# Fitting a helical minibinder to a cupredoxin-like domain

A methionine in a loop of the target, a cupredoxin-like domain from Actinomycetota, met side chains from every helix of a 78-residue minibinder. All structures and binding outcomes described here were computed by a predictive model, and none was measured at the bench.

Target sequence: MNLGLLARKPAGTDARANDVRVRVLDGYSPDTIRAQAGVPLRIVFRREESAPCSEQVVFPAFGRSATLPRDEDVAVDLLPSEPGVYEFTCRMGMLWGTLVVVPPREVPS

Starting binder sequence: ERISFREIRRIFIRIIREAKRESRDPEQFRRNLREKMEEFNEVFEEFRRQGGSRAEFRELHREMAEEFKDFVDRVARQ

That methionine, target Met94, touched binder Phe12, Met37, Phe57 and Leu60. The target's site also included the nonpolar Pro52, Met92 and Trp96, several acidic residues, and Arg91. Each trial mutated the best binder so far, called the baseline, and was judged against it.

## Trial 1

The binder received leucine in place of Phe12, leucine in place of Arg54 and histidine in place of Phe68. On the target, Phe12 had touched Met94, Phe68 had covered Ser50 and Pro52, and Arg54 had paired with Asp31, lain against Trp96 and hydrogen-bonded to Thr98.

Predicted affinity fell sharply, and no reliable complex emerged. Lost aromatic surface and a lost salt bridge were both plausible causes.

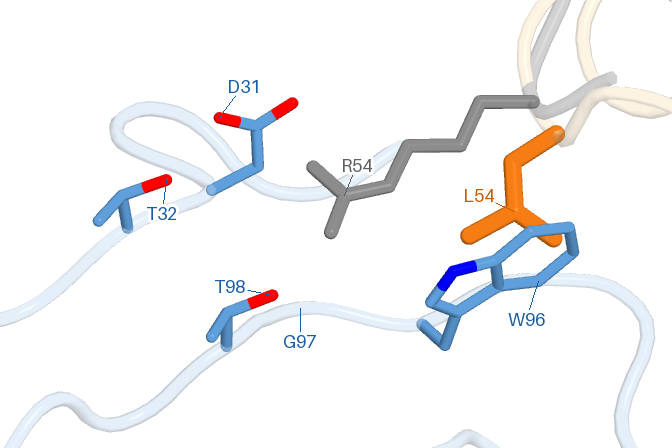
Leucine (orange) in place of Arg54 (gray), overlaid on the baseline pose near target Asp31, Trp96 and Thr98 (blue). Dashes in these pictures mark polar contacts in a single prediction; a bond that most other predictions lack is treated as absent in the text.

## Trial 2

Leucine went in place of Arg48, and tyrosine in place of Arg62. Arg48 had formed a salt bridge with target Glu87 and rested on target Trp96, while Arg62 had paired with target Asp26.

The variant ranked far worse and could not be placed with confidence. Removing positive partners from these acidic residues probably mattered, though neither mutation was tested alone.

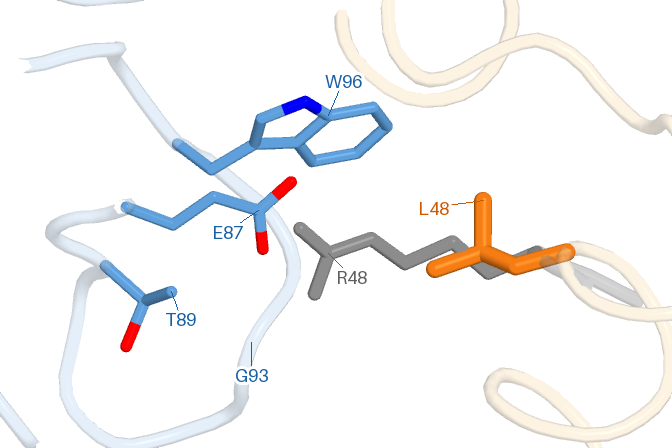
Leucine in place of Arg48, overlaid on the baseline pose near target Glu87 and Trp96.

## Trial 3

Phenylalanine was tried in place of Met64, which had packed from the third helix against target Pro52, Cys53 and Met92.

Predicted binding was essentially unchanged, and the baseline stood. The ring touched target Pro52 and Met92 but not Cys53, suggesting that extra nonpolar bulk offered little here.

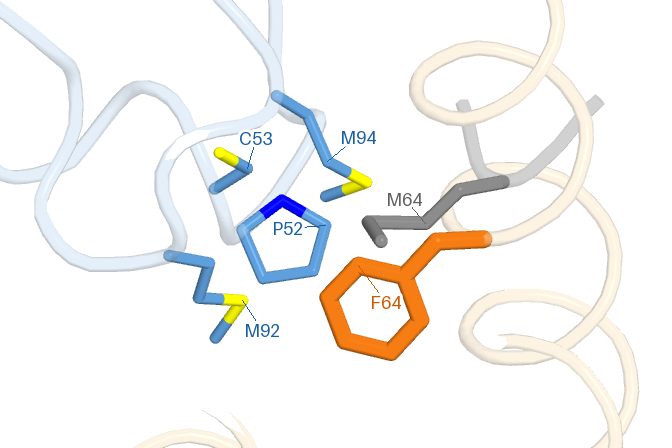
Phenylalanine in place of Met64, with target Pro52, Cys53 and Met92.

## Trial 4

This trial put valine in place of Ile8, threonine in place of Ser53 and glutamate in place of Met64. Ile8 had made no lasting target contact, the loop residue Ser53 had grazed target Trp96, and Met64 had touched target Pro52, Cys53 and Met92.

The design ranked about the same and was not kept. Glu64 lay against target Pro52 and Cys53 and hydrogen-bonded to the latter's backbone, while the other positions stayed peripheral. Gains and losses may have cancelled.

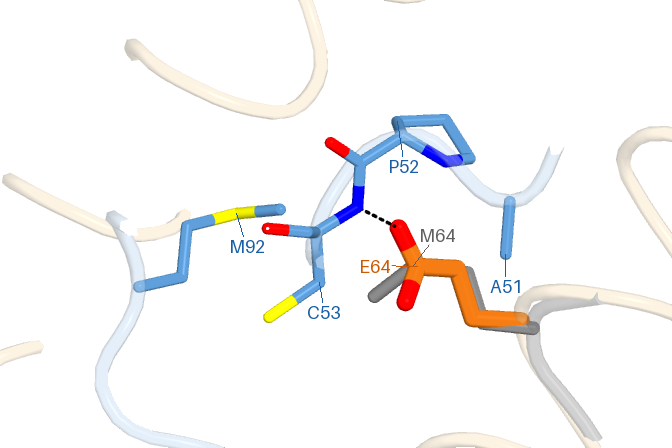
Glutamate in place of Met64, with target Ala51, Pro52 and Cys53.

## Trial 5

Leucine was introduced in place of Arg34 on the second helix, and glutamine in place of Arg54 on the third. Arg34 had pressed against target Arg91, while Arg54 had engaged target Asp31, Trp96 and Thr98.

Predicted affinity rose, and both mutations entered the baseline. Leu34 packed against target Arg91 and Met92, and Gln54 hydrogen-bonded to the backbone of target Trp96. Binder Arg58 took over the salt bridge to target Asp31, while binder Leu60 drew away from target Met94. Relief of charge repulsion at position 34 may have helped, although binder Arg30 now approached target Arg91.

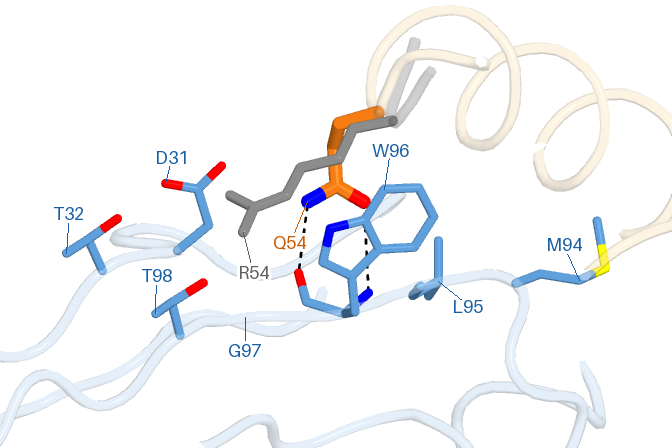
Glutamine in place of Arg54, with target Asp31, Trp96 and Thr98.

## Trial 6

Glutamate went in place of Arg58, a third-helix residue that had paired with target Asp31 and hydrogen-bonded to the backbone of target Asp26 and Tyr28.

The mutation was predicted to impair binding severely, leaving no dependable pose. Glutamate cannot donate those hydrogen bonds, and the nearby aspartates probably repelled it.

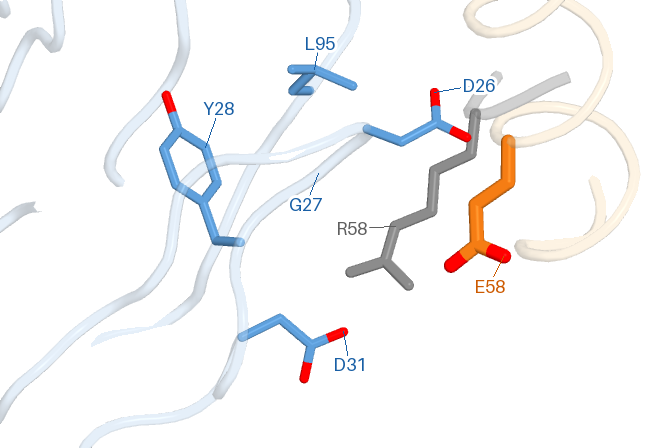
Glutamate in place of Arg58, overlaid on the baseline pose near target Asp26, Tyr28 and Asp31.

## Trial 7

Phenylalanine was tested in place of His61, which had hydrogen-bonded from the third helix to target Asp26 and touched target Ala51, Cys53 and Leu95.

Predicted binding was reduced. The new ring spread over more of the target, reaching its Glu49 and Ser54, but binder Arg58 lost its bonds to target Tyr28 and Asp31. Wider packing apparently could not repay the loss of polar interactions beside acidic groups.

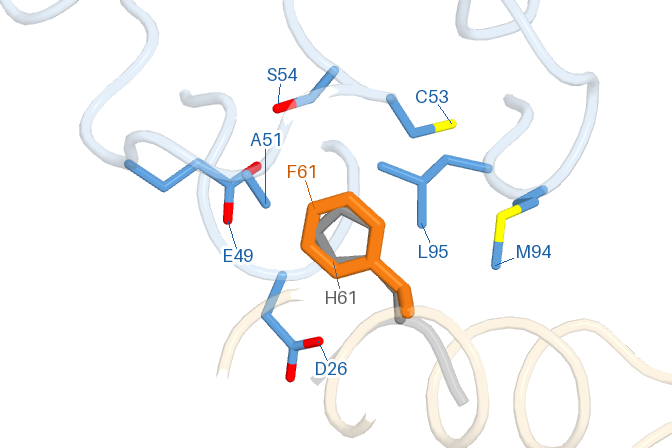
Phenylalanine in place of His61, with target Asp26, Glu49 and Leu95.

## Trial 8

The variant carried methionine in place of Phe12 and isoleucine in place of Leu60. Phe12 had packed from the first helix onto target Met94, which Leu60 only brushed.

It ranked far worse. Both new side chains touched target Met94, and binder His61 lost its hydrogen bond to target Asp26. These modest changes did not explain so large a drop.

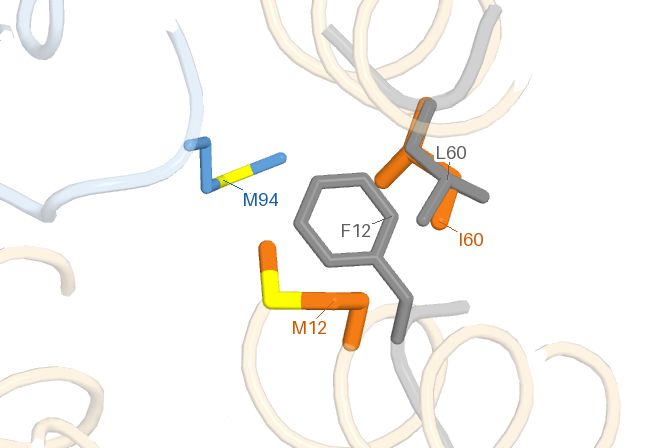
Methionine in place of Phe12 and isoleucine in place of Leu60, with target Met94.

## Trial 9

Glutamate in place of Met64 was now tried alone. In this baseline, the methionine had contacted target Cys53 and Met92.

Predicted binding was improved, and the mutation was carried forward. Glu64 fitted against target Ala51, Pro52 and Cys53, hydrogen-bonding to the cysteine's backbone. Binder Met37 also reached that cysteine, and binder Glu38 and Asn41 gained contacts with target Met92. A carboxylate can accept a bond from a backbone amide, which probably helped anchor this loop. The neutral result in trial 4 may have reflected its accompanying mutations or its different baseline.

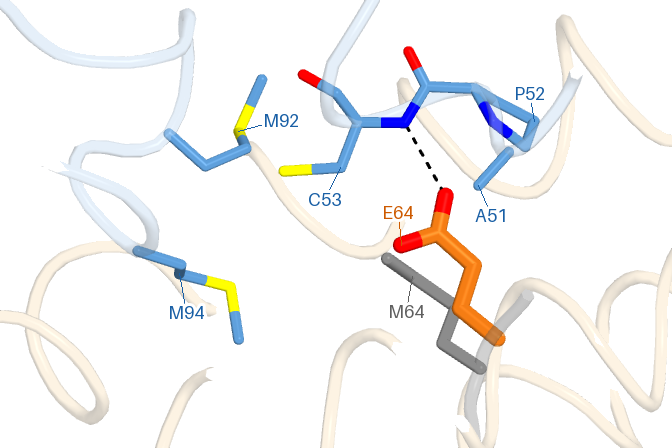
Glutamate in place of Met64, with target Ala51, Pro52, Cys53 and Met92.

## Trial 10

Arginine went in place of His61, which by now hydrogen-bonded to target Glu49 and also touched target Asp26 and Leu95.

Predicted affinity fell steeply, with no trustworthy arrangement of the two chains. Although positive charge might suit these acidic neighbours, arginine was perhaps too long for the space.

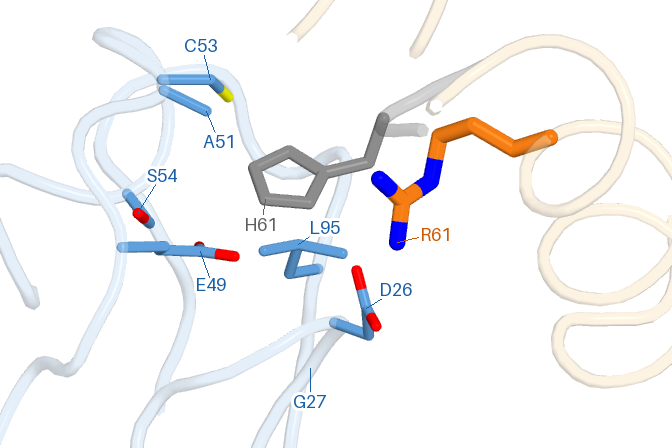
Arginine in place of His61, overlaid on the baseline pose near target Asp26, Glu49 and Leu95.

## Trial 11

This trial combined serine in place of Leu33, asparagine in place of Ser53 and methionine in place of Glu64. Leu33 had rested on target Pro52, Ser53 had skimmed target Trp96, and Glu64 had bonded to the backbone of target Cys53.

The combination was expected to hurt binding badly, and its placement was uncertain. Methionine had been tolerated earlier, so the loss of Leu33's nonpolar contact may have added to the damage.

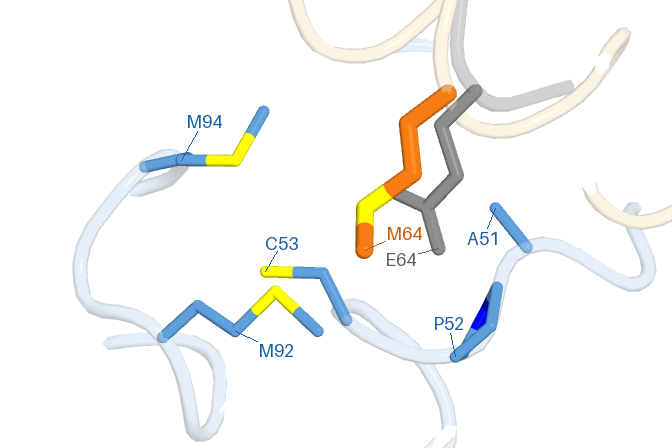
Methionine in place of Glu64, with target Ala51, Pro52 and Cys53.

## Trial 12

The second helix received leucine in place of Glu38 and alanine in place of Arg48. Glu38 had paired with target Arg91 and touched target Met92, while Arg48 had engaged target Glu87 and Trp96.

Predicted binding was greatly reduced, and no convincing complex formed. Each mutation removed a salt bridge partner, a likely cost that could not be divided between them.

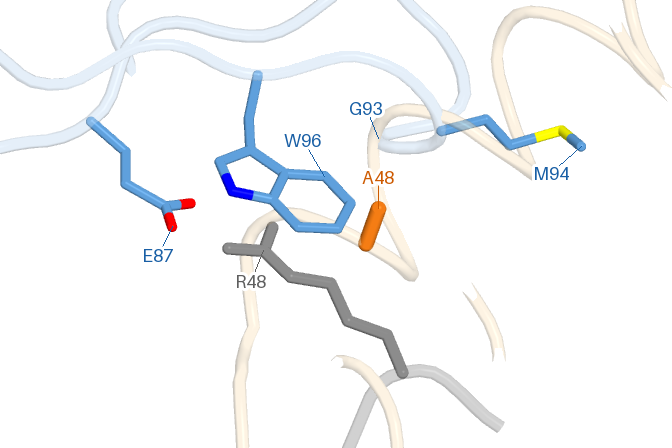
Alanine in place of Arg48, overlaid on the baseline pose near target Glu87 and Trp96.

## Trial 13

Phenylalanine was put in place of Arg58, the partner of target Asp31 and of the backbone of target Asp26.

The design ranked far worse and lacked a reliable pose. Since a neutral ring fared poorly just as glutamate had, the position probably depended on arginine's charge and hydrogen bond donors.

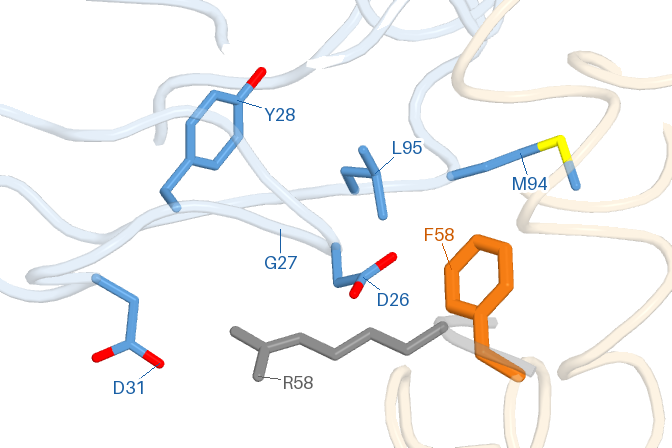
Phenylalanine in place of Arg58, overlaid on the baseline pose near target Asp26, Tyr28 and Asp31.

## Trial 14

The mutations were valine in place of Phe12, lysine in place of His61 and tyrosine in place of Phe68. On the target, Phe12 had touched Met94, His61 had met Asp26, Glu49 and Leu95, and Phe68 had covered Ser50 and Pro52.

Together they were predicted to impair binding greatly. Lys61 formed salt bridges with target Asp26 and Glu49, and Val12 and Tyr68 kept their predecessors' partners. However, binder Leu34, Met37 and Glu38 each lost packing, suggesting that the second helix sat less snugly.

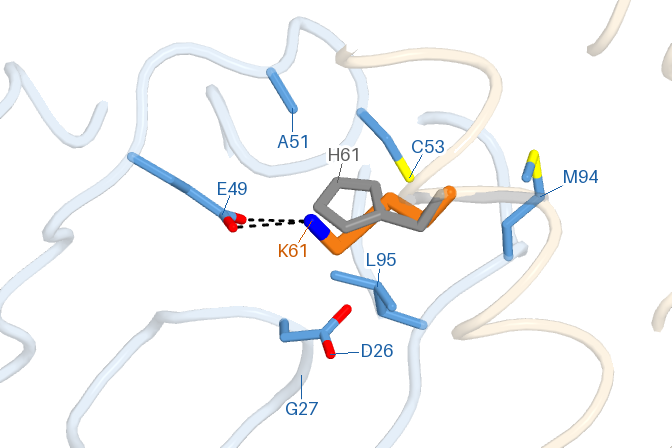
Lysine in place of His61, with target Asp26, Glu49, Cys53 and Leu95.

## Trial 15

Leucine went in place of Arg30, and lysine in place of Glu64. Arg30 had touched target Pro52 and paired with target Glu55, while Glu64 had bonded to the backbone of target Cys53.

Predicted affinity fell far below the baseline, and the binder's position became unclear. Leucine cannot form a salt bridge, nor can charged lysine accept a hydrogen bond, so either could have contributed.

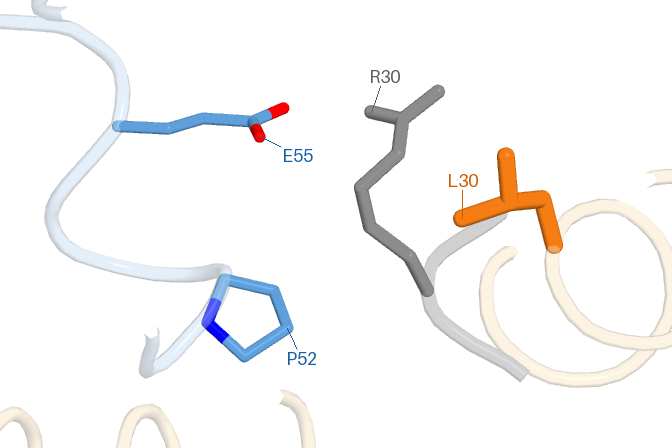
Leucine in place of Arg30, overlaid on the baseline pose near target Pro52 and Glu55.

## Trial 16

Leucine in place of Phe12 was paired with asparagine in place of Arg30. Phe12 had contacted target Met94, and Arg30 target Pro52 and Glu55.

The pair ranked far worse. Leu12 scarcely reached target Met94, and Asn30 stayed on target Pro52 without the salt bridge. Binder Met37, Glu38 and Asn41 also lost the contacts gained in trial 9. The shorter side chains may have loosened the wider interface.

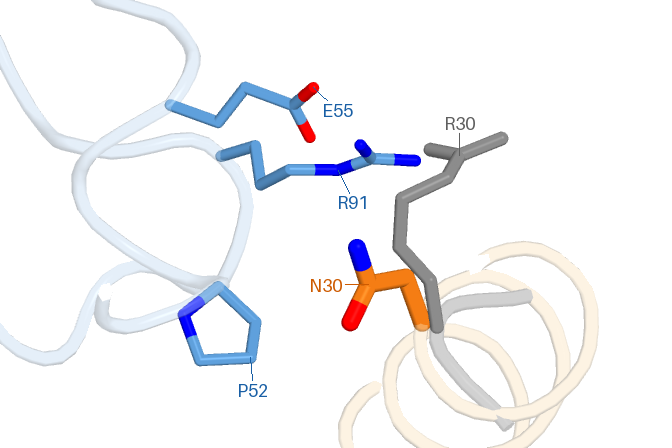
Asparagine in place of Arg30, with the baseline binder overlaid on the new pose near target Pro52, Glu55 and Arg91.

## Trial 17

The third helix received asparagine in place of Gln54 and serine in place of Arg62. Gln54 had lain against target Trp96 and bonded to its backbone, whereas Arg62 had only grazed target Asp26.

These mutations were expected to hurt binding severely, and no credible pose was found. Asparagine may have been too short to bond as glutamine did, and losing Arg62 may have weakened attraction to the acidic surface.

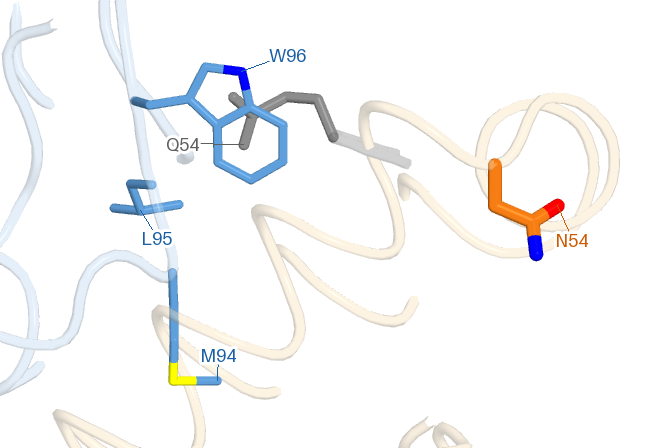
Asparagine in place of Gln54, overlaid on the baseline pose near target Met94, Leu95 and Trp96.

## Trial 18

Aspartate was tried in place of Phe12, with glutamine in place of Glu38. Phe12 had covered target Met94, and Glu38 had met target Arg91 and Met92.

Predicted binding was sharply reduced, with no well-defined complex. A charge beside the nonpolar methionine was probably unfavorable, as was neutralizing the arginine's partner.

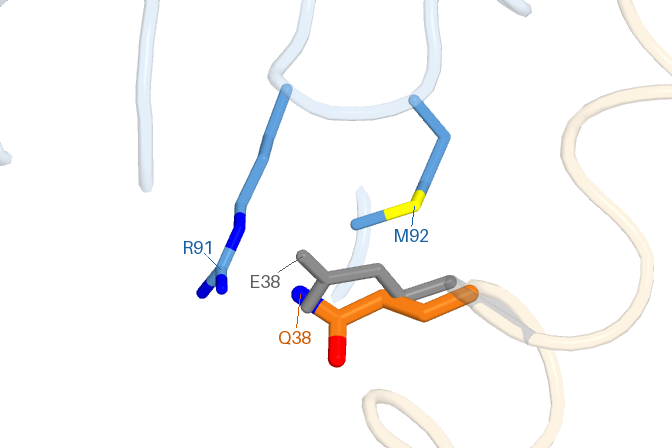
Glutamine in place of Glu38, overlaid on the baseline pose near target Arg91 and Met92.

## Trial 19

This trial put leucine in place of Asn41, arginine in place of Glu66 and tyrosine in place of Phe68. Asn41 had hydrogen-bonded to the backbone of target Met92, Glu66 had made no persistent target contact, and Phe68 had covered target Ser50 and Pro52.

Predicted affinity rose, and all three mutations were kept. Leu41 packed against target Met92, Tyr68 preserved the ring's contacts, and Arg66 stayed off the interface. Nonpolar packing on the methionine was a plausible source of the gain, but no mutation was isolated.

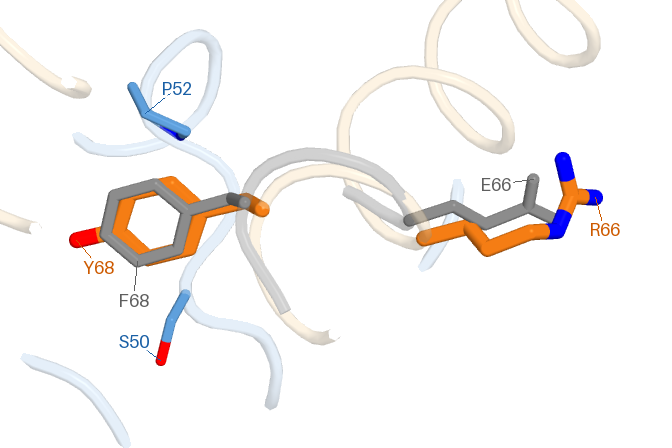
Tyrosine in place of Phe68 and arginine in place of Glu66, with target Ser50 and Pro52.

## The resulting design

The best design came from trial 19: ERISFREIRRIFIRIIREAKRESRDPEQFRRNLLEKMEEFLEVFEEFRRQGGSQAEFRELHREEAREYKDFVDRVARQ

It carried Leu34 and Gln54 from trial 5, Glu64 from trial 9, and Leu41, Arg66 and Tyr68 from trial 19. It ranked far better than the starting binder, and its interface was predicted with confidence.

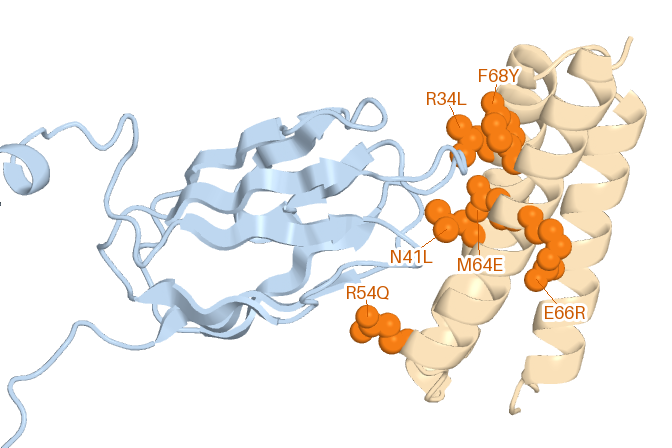
The final complex, with the target pale blue, the binder pale orange and side chains that differ from the start as orange spheres.

## What this target wants from a binder

The predictions favored nonpolar cover for the target's loop methionines. Binder Phe12, Met37, Phe44 and Phe57 surrounded target Met94, while binder Leu34, Met37 and Leu41 met target Met92. Binder Leu33 and an aromatic ring at position 68 lay against target Pro52.

Around this core, they favored well-matched polar groups. Single mutations gave the clearest support to arginine at binder position 58 for target Asp31 and the nearby backbone, compact histidine at 61 beside target Asp26 and Glu49, and glutamate at 64 for the backbone of target Cys53. Support came only from combined mutations for binder Phe12, for binder Gln54 beside target Trp96, and for the salt bridges from binder Arg30, Glu38 and Arg48 to target Glu55, Arg91 and Glu87, respectively.

The predictions disfavored replacing binder Arg58 or His61, along with combinations that removed the ring at position 12 or those salt bridges. A positive charge at binder position 34, beside target Arg91, also seemed best avoided. Added contacts did not ensure better predicted binding, particularly when established ones were lost elsewhere.